# Minibinder mutations against an alpha/beta fold hydrolase

The target was an alpha/beta fold hydrolase from Gammaproteobacteria.

Target sequence: MYLYLHGLGSGGQSSTVTGLKQAGLEVTSVDYQPEFYSQSIQALTDLIMQQPITGVLGTSMGGYYALKLSELTGLRAVAVNVCFEPAKHLQKYLHQPAMNYVTQQPIRIDQAMLDDFAPINPALTPLPTIVIGEQDDLIPAAYQKQFCQNSQWPFITTDWGHRVSNKAKFAEIIRSTRSQG

Starting binder: MTPFEEMSRADQRIEGNQVLGALYDRIVAGEKPSPEVTEFARAVYEALEAEGVLDELDFTPEELEAIREALQ

The predicted pose of the binder on its target:
Amino acid sequence: MYLYLHGLGSGGQSSTVTGLKQAGLEVTSVDYQPEFYSQSIQALTDLIMQQPITGVLGTSMGGYYALKLSELTGLRAVAVNVCFEPAKHLQKYLHQPAMNYVTQQPIRIDQAMLDDFAPINPALTPLPTIVIGEQDDLIPAAYQKQFCQNSQWPFITTDWGHRVSNKAKFAEIIRSTRSQG
Amino acid sequence: MTPFEEMSRADQRIEGNQVLGALYDRIVAGEKPSPEVTEFARAVYEALEAEGVLDELDFTPEELEAIREALQ
């Protein structure tokens, strides 16, 4: 069973999860607060240890968490439109709140929260499957490609924007990683 | 707090994808959004339509139709 990790301001009840299930994948998800690194990584690691999770999936900041969980658990990650460096991406929210689009409540972010994010480990094993949407307006594709190149990670490009619009193709990519062990 | 019409085209797409995406997630889950959530999403939908941005969002035509029906 896969664990799906949502991004900032989203939730576990995602149309991405529904689309992956409709494509025949066994996927579970959970609400968590991506802005709180230490709390979230602890809770997600505990959940993985207590359930039959065999791989982790994530989008945006959920992609960051999928990569961190892969490092901590050894599970294979599939990550799309990844926010590789949350502390950099979220700096704009030090002066204005972000938004939780499920609850319509503001998300207050401070410097201590930014300082808590651990960097992505470029020596990650197993190698993650990285998917980059060429039309991503929120996290530019060029930035994502540069991070992967610096980490010596292969990546798959799609014509997607920031939101995963082709769940069948996403499921196909996920299935192709199962055969790696 | 930037008024929608003052946003760049890219920021309009980002806001539209996030607001309408959250609504769509609730629709797929079988939930009925509150009147407050619905009214806000309707305002964003109408602004995107007026700017000609709806077809630039990350939704299929079927997804947009489901959103439109939920906003009626």

Every structure and binding outcome described here was computed, and none was measured.

## The binder helices and their partners

Trial 1 tested p.Val19Ala/p.Glu31Ser/p.Glu63Arg on the target: probable impairment relative to the template, the best design so far and here the starting binder. Binder Val19 had packed against target Tyr101, Glu31 had grazed target Gln13, and Glu63 had formed salt bridges with target Arg163 and Lys167. An arginine might repel that basic pair, but no reliable pose emerged to check this.

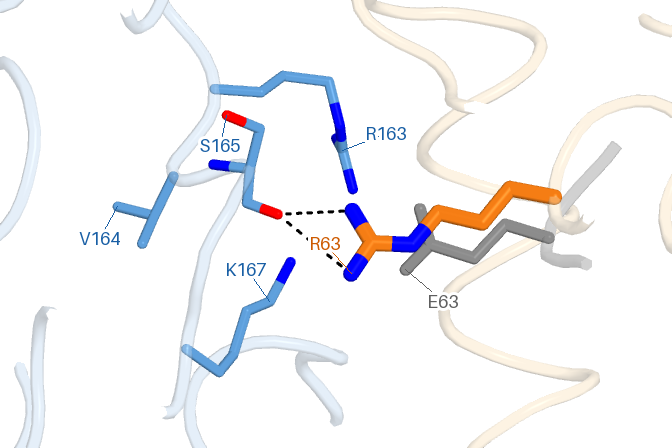
Binder p.Glu63Arg near target Arg163 and Lys167, with the old side chain in gray, the new one in orange and target residues in blue. These views use one predicted model apiece and draw its polar contacts as dashes; the discussion ignores those that don't recur across predictions.

In trial 2, p.Ile14Phe/p.Val28Tyr/p.Phe59Asp yielded a binder predicted to be looser. Binder Ile14 had rested on target Asp137 and Leu138, Val28 on target Thr18, and Phe59 on target Arg163. The variant could not be placed confidently, so crowding by the new rings and loss of the old one both remained possible causes.

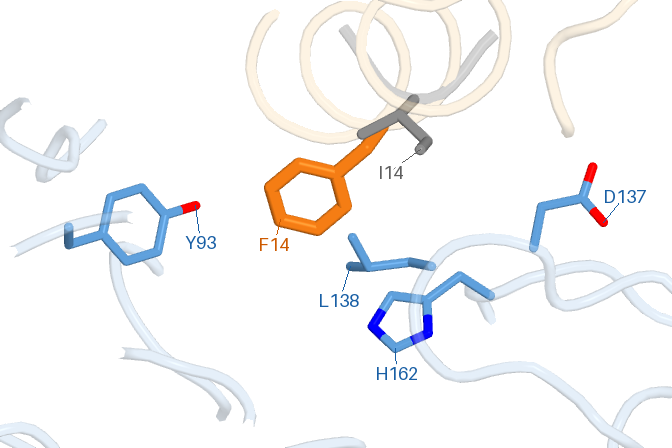
Binder p.Ile14Phe with target Tyr93, Asp137, Leu138 and His162.

Trial 3 brought p.Arg13Lys/p.Ala22Asn/p.Val37Glu, and computed affinity decreased. The mutations altered binder Arg13's salt bridge to target Asp137 and put polar groups where Ala22 and Val37 had met target Tyr101 and Gln104, respectively. Burying polar groups can be costly, though the pose was too uncertain to confirm that.

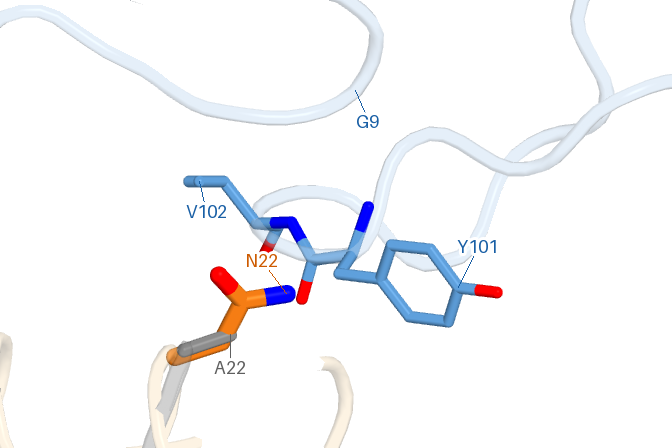
Binder p.Ala22Asn, laid onto the earlier design's pose, with target Gly9, Tyr101 and Val102.

With p.Ala29Glu/p.Glu63Gln in trial 4, predicted binding came out weaker. Binder Ala29, which had only brushed target Gln13, became larger and charged, while position 63 lost the charge that had paired with target Arg163 and Lys167. No dependable pose was available to separate these effects, and the starting binder remained the template.

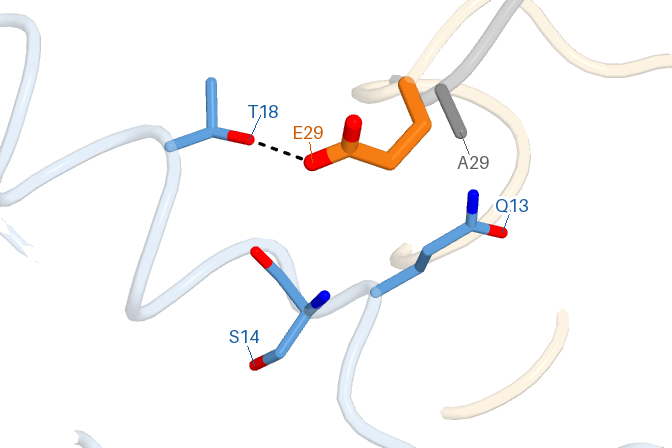
Binder p.Ala29Glu with target Gln13, Ser14 and Thr18.

## The binder loop at the target's Gly161 to Arg163

Trial 5 put p.Val19Ser/p.Asp58Glu on the target: probable improvement, and a new template. Binder Ser19 still lay against target Tyr101. Binder Glu58 kept the aspartate's packing on target Gly161 and Arg163 and its hydrogen bonds to the His162 and Arg163 backbone, although it came near the like charge of target Asp137.

Elsewhere, binder Glu15 gained packing and a hydrogen bond with target Tyr101. Binder Arg26 moved its hydrogen bond from the backbone of target Val102 to that of Gln13, and binder Ile14 left target Asp137. The benefit may have come from this resettling, and neither mutation could be credited alone.

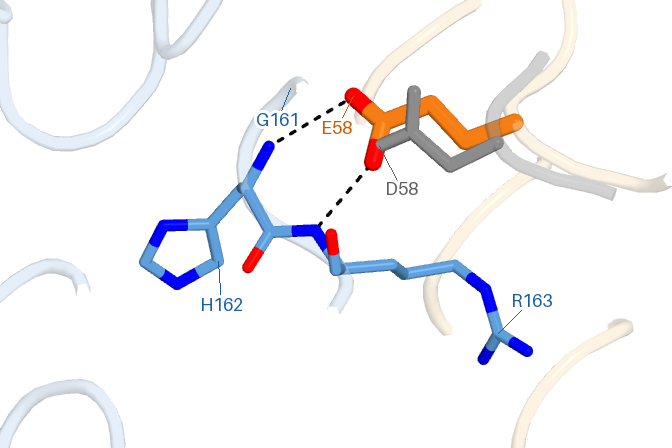
Binder p.Asp58Glu with target Gly161, His162 and Arg163.

In trial 6, p.Glu15Lys/p.Glu58Met/p.Phe59Met gave a looser binder in the model. The pose changed: binder Lys15 bonded to the backbone of target Ile48, Gln51 and Ile53, far from Tyr101, and neither methionine held a steady contact. Removing anchors at both target Tyr101 and Arg163 plausibly released the binder from its site.

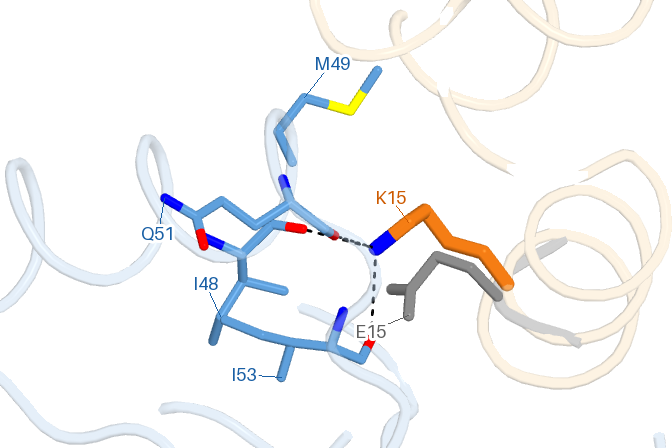
Binder p.Glu15Lys, with the old binder laid onto the new pose, beside target Ile48, Met49, Gln51 and Ile53.

Trial 7's variant was p.Glu58Pro/p.Phe59Glu, whose predicted affinity fell sharply. It had no trustworthy pose. Proline has neither a carboxylate nor a backbone NH, so it probably could not reproduce binder Glu58's hydrogen bonds, and the neighboring ring that had packed on target Arg163 was also gone.

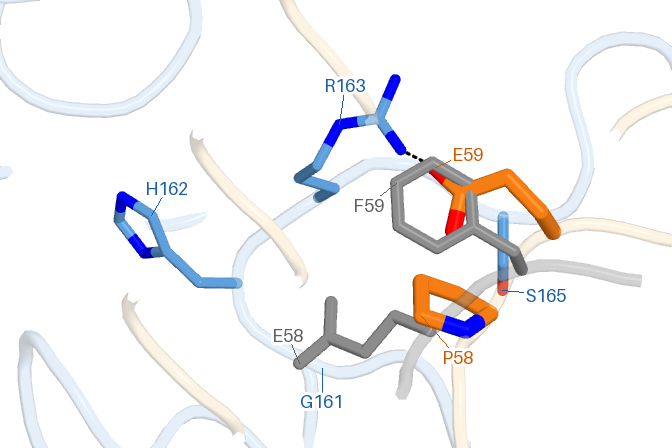
Binder p.Glu58Pro/p.Phe59Glu with target Gly161, His162, Arg163 and Ser165.

## Around the target's Tyr101

With p.Gln18Leu/p.Val37Ile in trial 8, modelled binding was about equal to the template's, and neither mutation was kept. Binder Leu18 packed on target Tyr101 as glutamine had, and Ile37 kept valine's contact with target Val102, which binder Arg26 now touched too. Both positions seemed to tolerate these hydrophobic replacements.

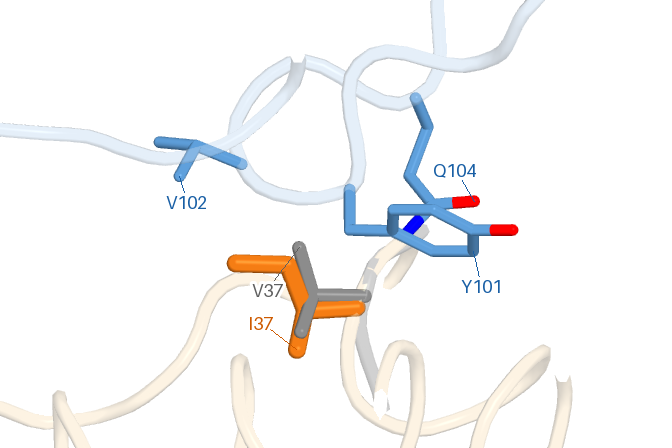
Binder p.Val37Ile with target Tyr101, Val102 and Gln104.

Trial 9 tried p.Met1Val/p.Gln18Glu on the target: probable impairment. Binder position 1 had no lasting contact before or after, and Glu18 still packed on target Tyr101. The contacts did not explain the result, though a charge may be harder to bury here than glutamine or leucine.

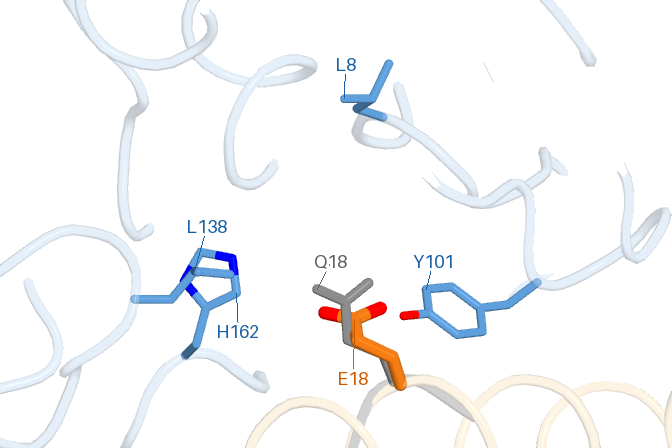
Binder p.Gln18Glu with target Leu8, Tyr101, Leu138 and His162.

In trial 10, p.Ala10Val/p.Gln18Leu/p.Phe40Tyr yielded a predicted tighter binder, which became the template. Binder Val10 reached target Asp137, where alanine had made no steady contact, and Leu18 stayed on target Tyr101. Binder Tyr40 retained phenylalanine's packing on target Gln104 but lost that on Tyr101. Since Leu18 had brought no evident gain in trial 8, Val10 or Tyr40 seemed the likelier contributor.

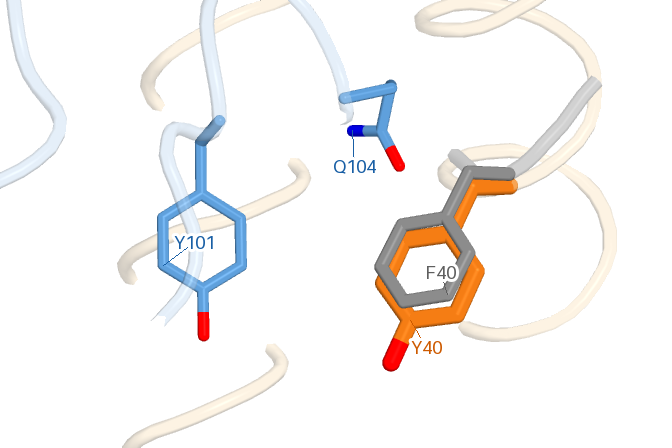
Binder p.Phe40Tyr with target Tyr101 and Gln104.

## The target's Arg163 and its surroundings

For p.Ile14Val/p.Glu58Lys in trial 11, computed affinity dropped far below the template's. Binder Val14 preserved the packing on target Asp137 and Leu138, while Val37 shifted from target Val102 to Gln104. Binder Lys58 kept only its main-chain hydrogen bond to target Arg163. This made position 58 the main suspect, since an amine cannot accept hydrogen bonds from backbone NH groups as a carboxylate does.

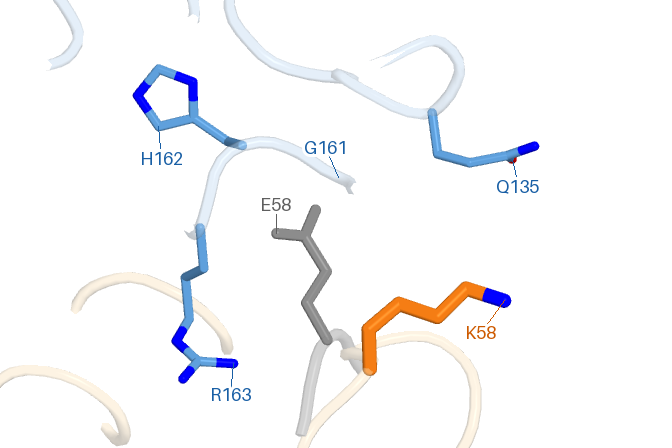
Binder p.Glu58Lys with target Gln135, Gly161, His162 and Arg163.

With p.Asn17Tyr/p.Phe59Asn/p.Glu63Asp in trial 12, predicted binding came out much weaker. Binder Tyr17 packed on target His162 and Arg163, where asparagine had only skimmed Arg163. However, binder Asn59 hardly reached that arginine, Asp63 lost the salt bridges, and Arg26 lost its bond to target Gln13. The new ring apparently did not compensate, and may itself have been disruptive.

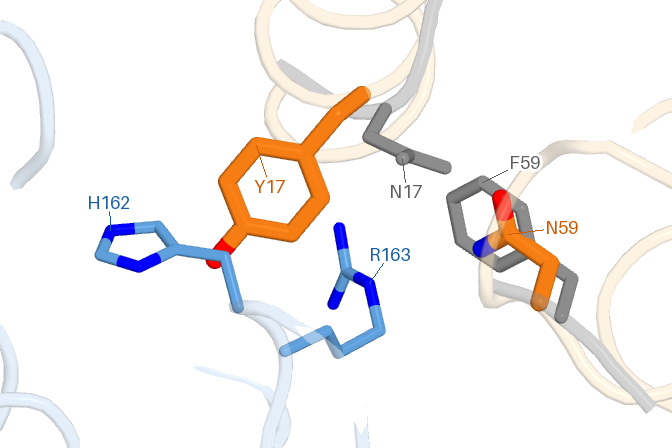
Binder p.Asn17Tyr/p.Phe59Asn with target His162 and Arg163.

## Across the target's Gln13, Tyr101 and Gln104

Trial 13 set p.Glu15Asp/p.Tyr40Leu/p.Glu63Ala against the target: probable severe impairment. No convincing pose was found. Aspartate may have been too short for binder Glu15's hydrogen bond to target Tyr101, but Tyr40's ring on target Gln104 and Glu63's charge were removed with it.

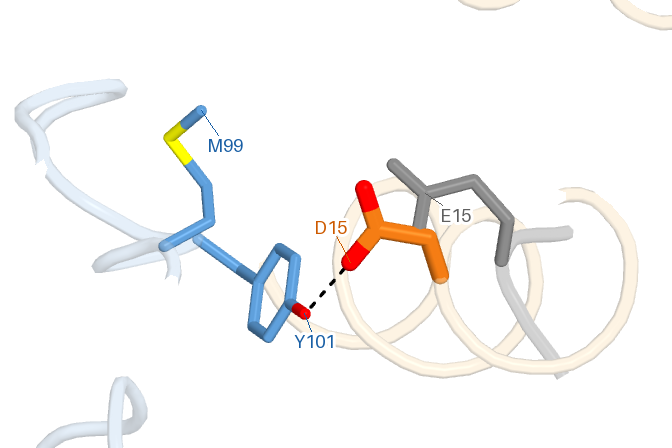
Binder p.Glu15Asp with target Met99 and Tyr101.

In trial 14, p.Arg26Gln/p.Glu36Leu/p.Glu63Asp gave a binder predicted to be roughly equivalent to the template, which was retained. Binder Gln26 gave up arginine's contacts with target Gln13, and Asp63 again lost the salt bridges. Binder Leu36 packed on target Gln104 as glutamate had, while Asp25 and Tyr40 gained packing on target Ser15 and Tyr101, respectively. The lost contacts thus looked dispensable or replaceable, which pointed to positions 17 and 59 as the trouble in trial 12.

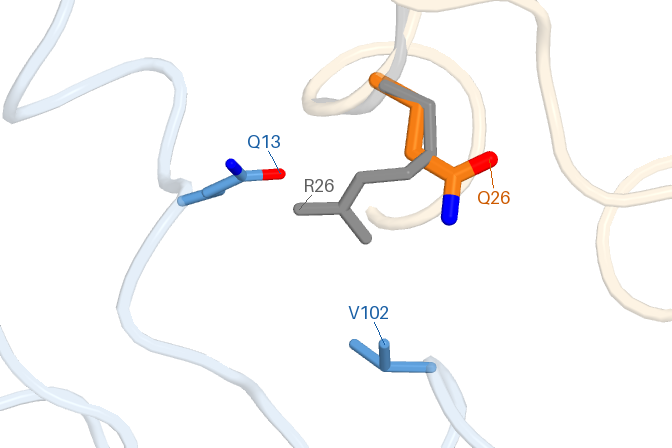
Binder p.Arg26Gln with target Gln13 and Val102.

Trial 15's variant, p.Glu15Tyr/p.Glu31Ser/p.Phe59Gln, had greatly decreased predicted affinity. It replaced binder residues that had hydrogen-bonded to target Tyr101 (Glu15) and Gln13 (Glu31) or packed on target Arg163 (Phe59). Its pose was uncertain, but the result matched the earlier losses involving positions 15 and 59.

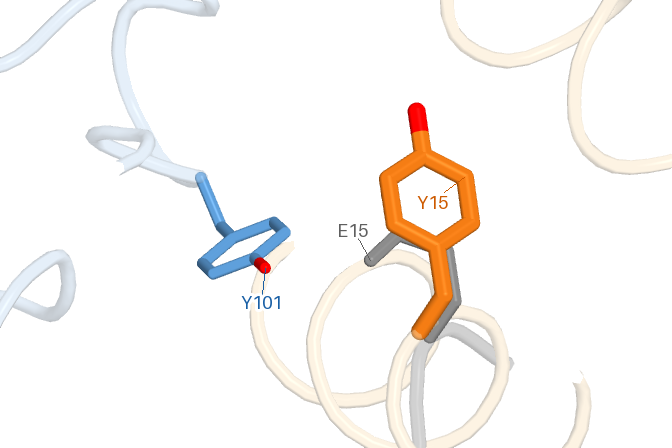
Binder p.Glu15Tyr with target Tyr101.

With p.Ser19Thr/p.Glu58Leu in trial 16, modelled binding was far weaker. No reliable pose emerged. Threonine added only a methyl group beside target Tyr101, at a binder position that had once held valine. Leucine, with no side-chain acceptor for the backbone of target His162 and Arg163, was the more plausible cause.

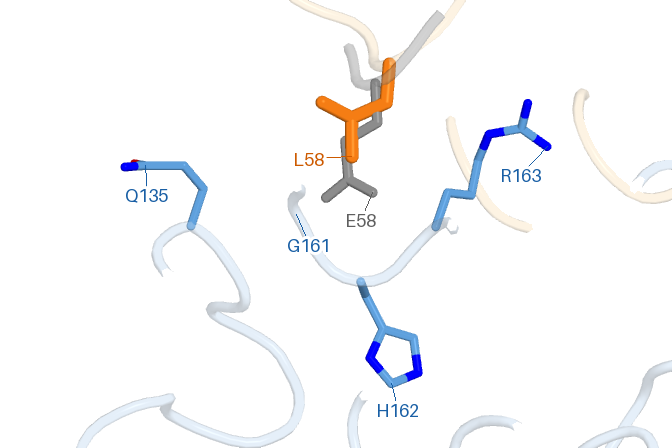
Binder p.Glu58Leu with target Gln135, Gly161, His162 and Arg163.

Trial 17 tested p.Ala41Lys/p.Leu48Ala on the target: probable large improvement, and both mutations were kept. Binder Ala41 had made no steady contact, whereas Lys41 hydrogen-bonded to target Gln104 and the backbone of Tyr101. Binder position 48 had no stable contact in either form. Binder Val37 moved from target Val102 to Gln104, Glu36 left target Gln104, and Arg26 lost its bond to target Gln13. Lysine's long reach and donor amine offered the simplest explanation, though an indirect effect of Ala48 was not excluded.

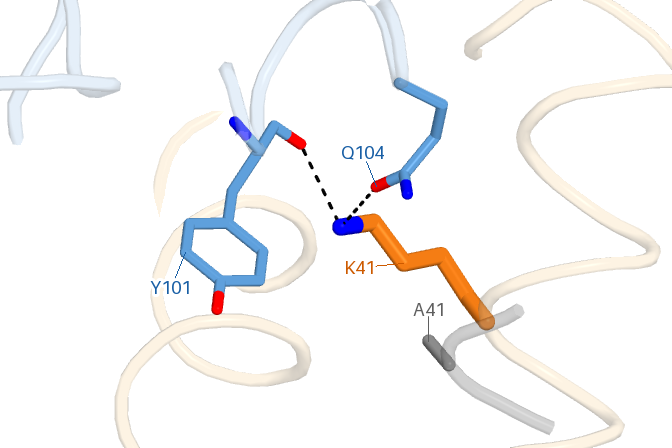
Binder p.Ala41Lys with target Tyr101 and Gln104.

## What the predictions favor

The best design was that of trial 17, carrying p.Ala10Val/p.Gln18Leu/p.Val19Ser/p.Phe40Tyr/p.Ala41Lys/p.Leu48Ala/p.Asp58Glu. It was predicted to bind far better than the starting binder, with a confidently modelled interface.

Final binder: MTPFEEMSRVDQRIEGNLSLGALYDRIVAGEKPSPEVTEYKRAVYEAAEAEGVLDELEFTPEELEAIREALQ

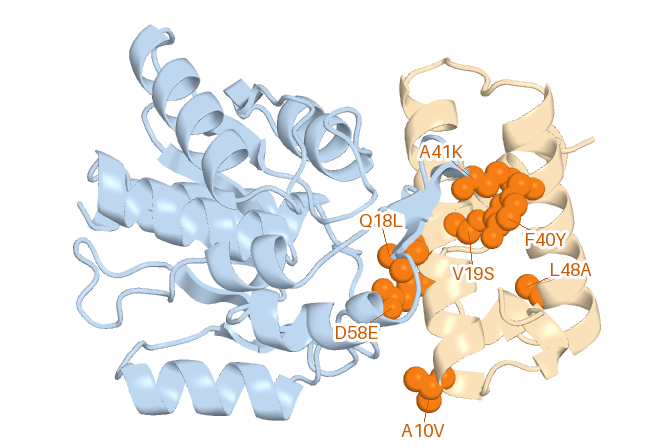
The whole final complex, with the target in pale blue, the binder in pale orange and side chains that differ from the start as orange spheres.

Because mutations always came in groups, these preferences are inferences. At target Gly161 to Arg163, the predictions favored an acidic side chain at binder position 58 to accept backbone hydrogen bonds, with Phe59 packed against the arginine. Around target Tyr101, they favored binder Glu15, an uncharged residue at 18, and small residues at 19 and 22. Beside target Gln104, they favored a hydrophobic residue at binder position 37, a ring at 40 and a long donor such as lysine at 41.

Binder Val10, Arg13 and Ile14 covered target Asp137, with Ile14 also on Leu138. Binder Tyr24, Asp25 and Val28 met the target's Ser14, Ser15 and Thr18 patch. The contacts of binder Arg26 and Glu63 appeared less important.

The predictions argued against replacing binder Glu15 or Phe59, putting a nonpolar or basic residue at 58, or placing an acid at 18.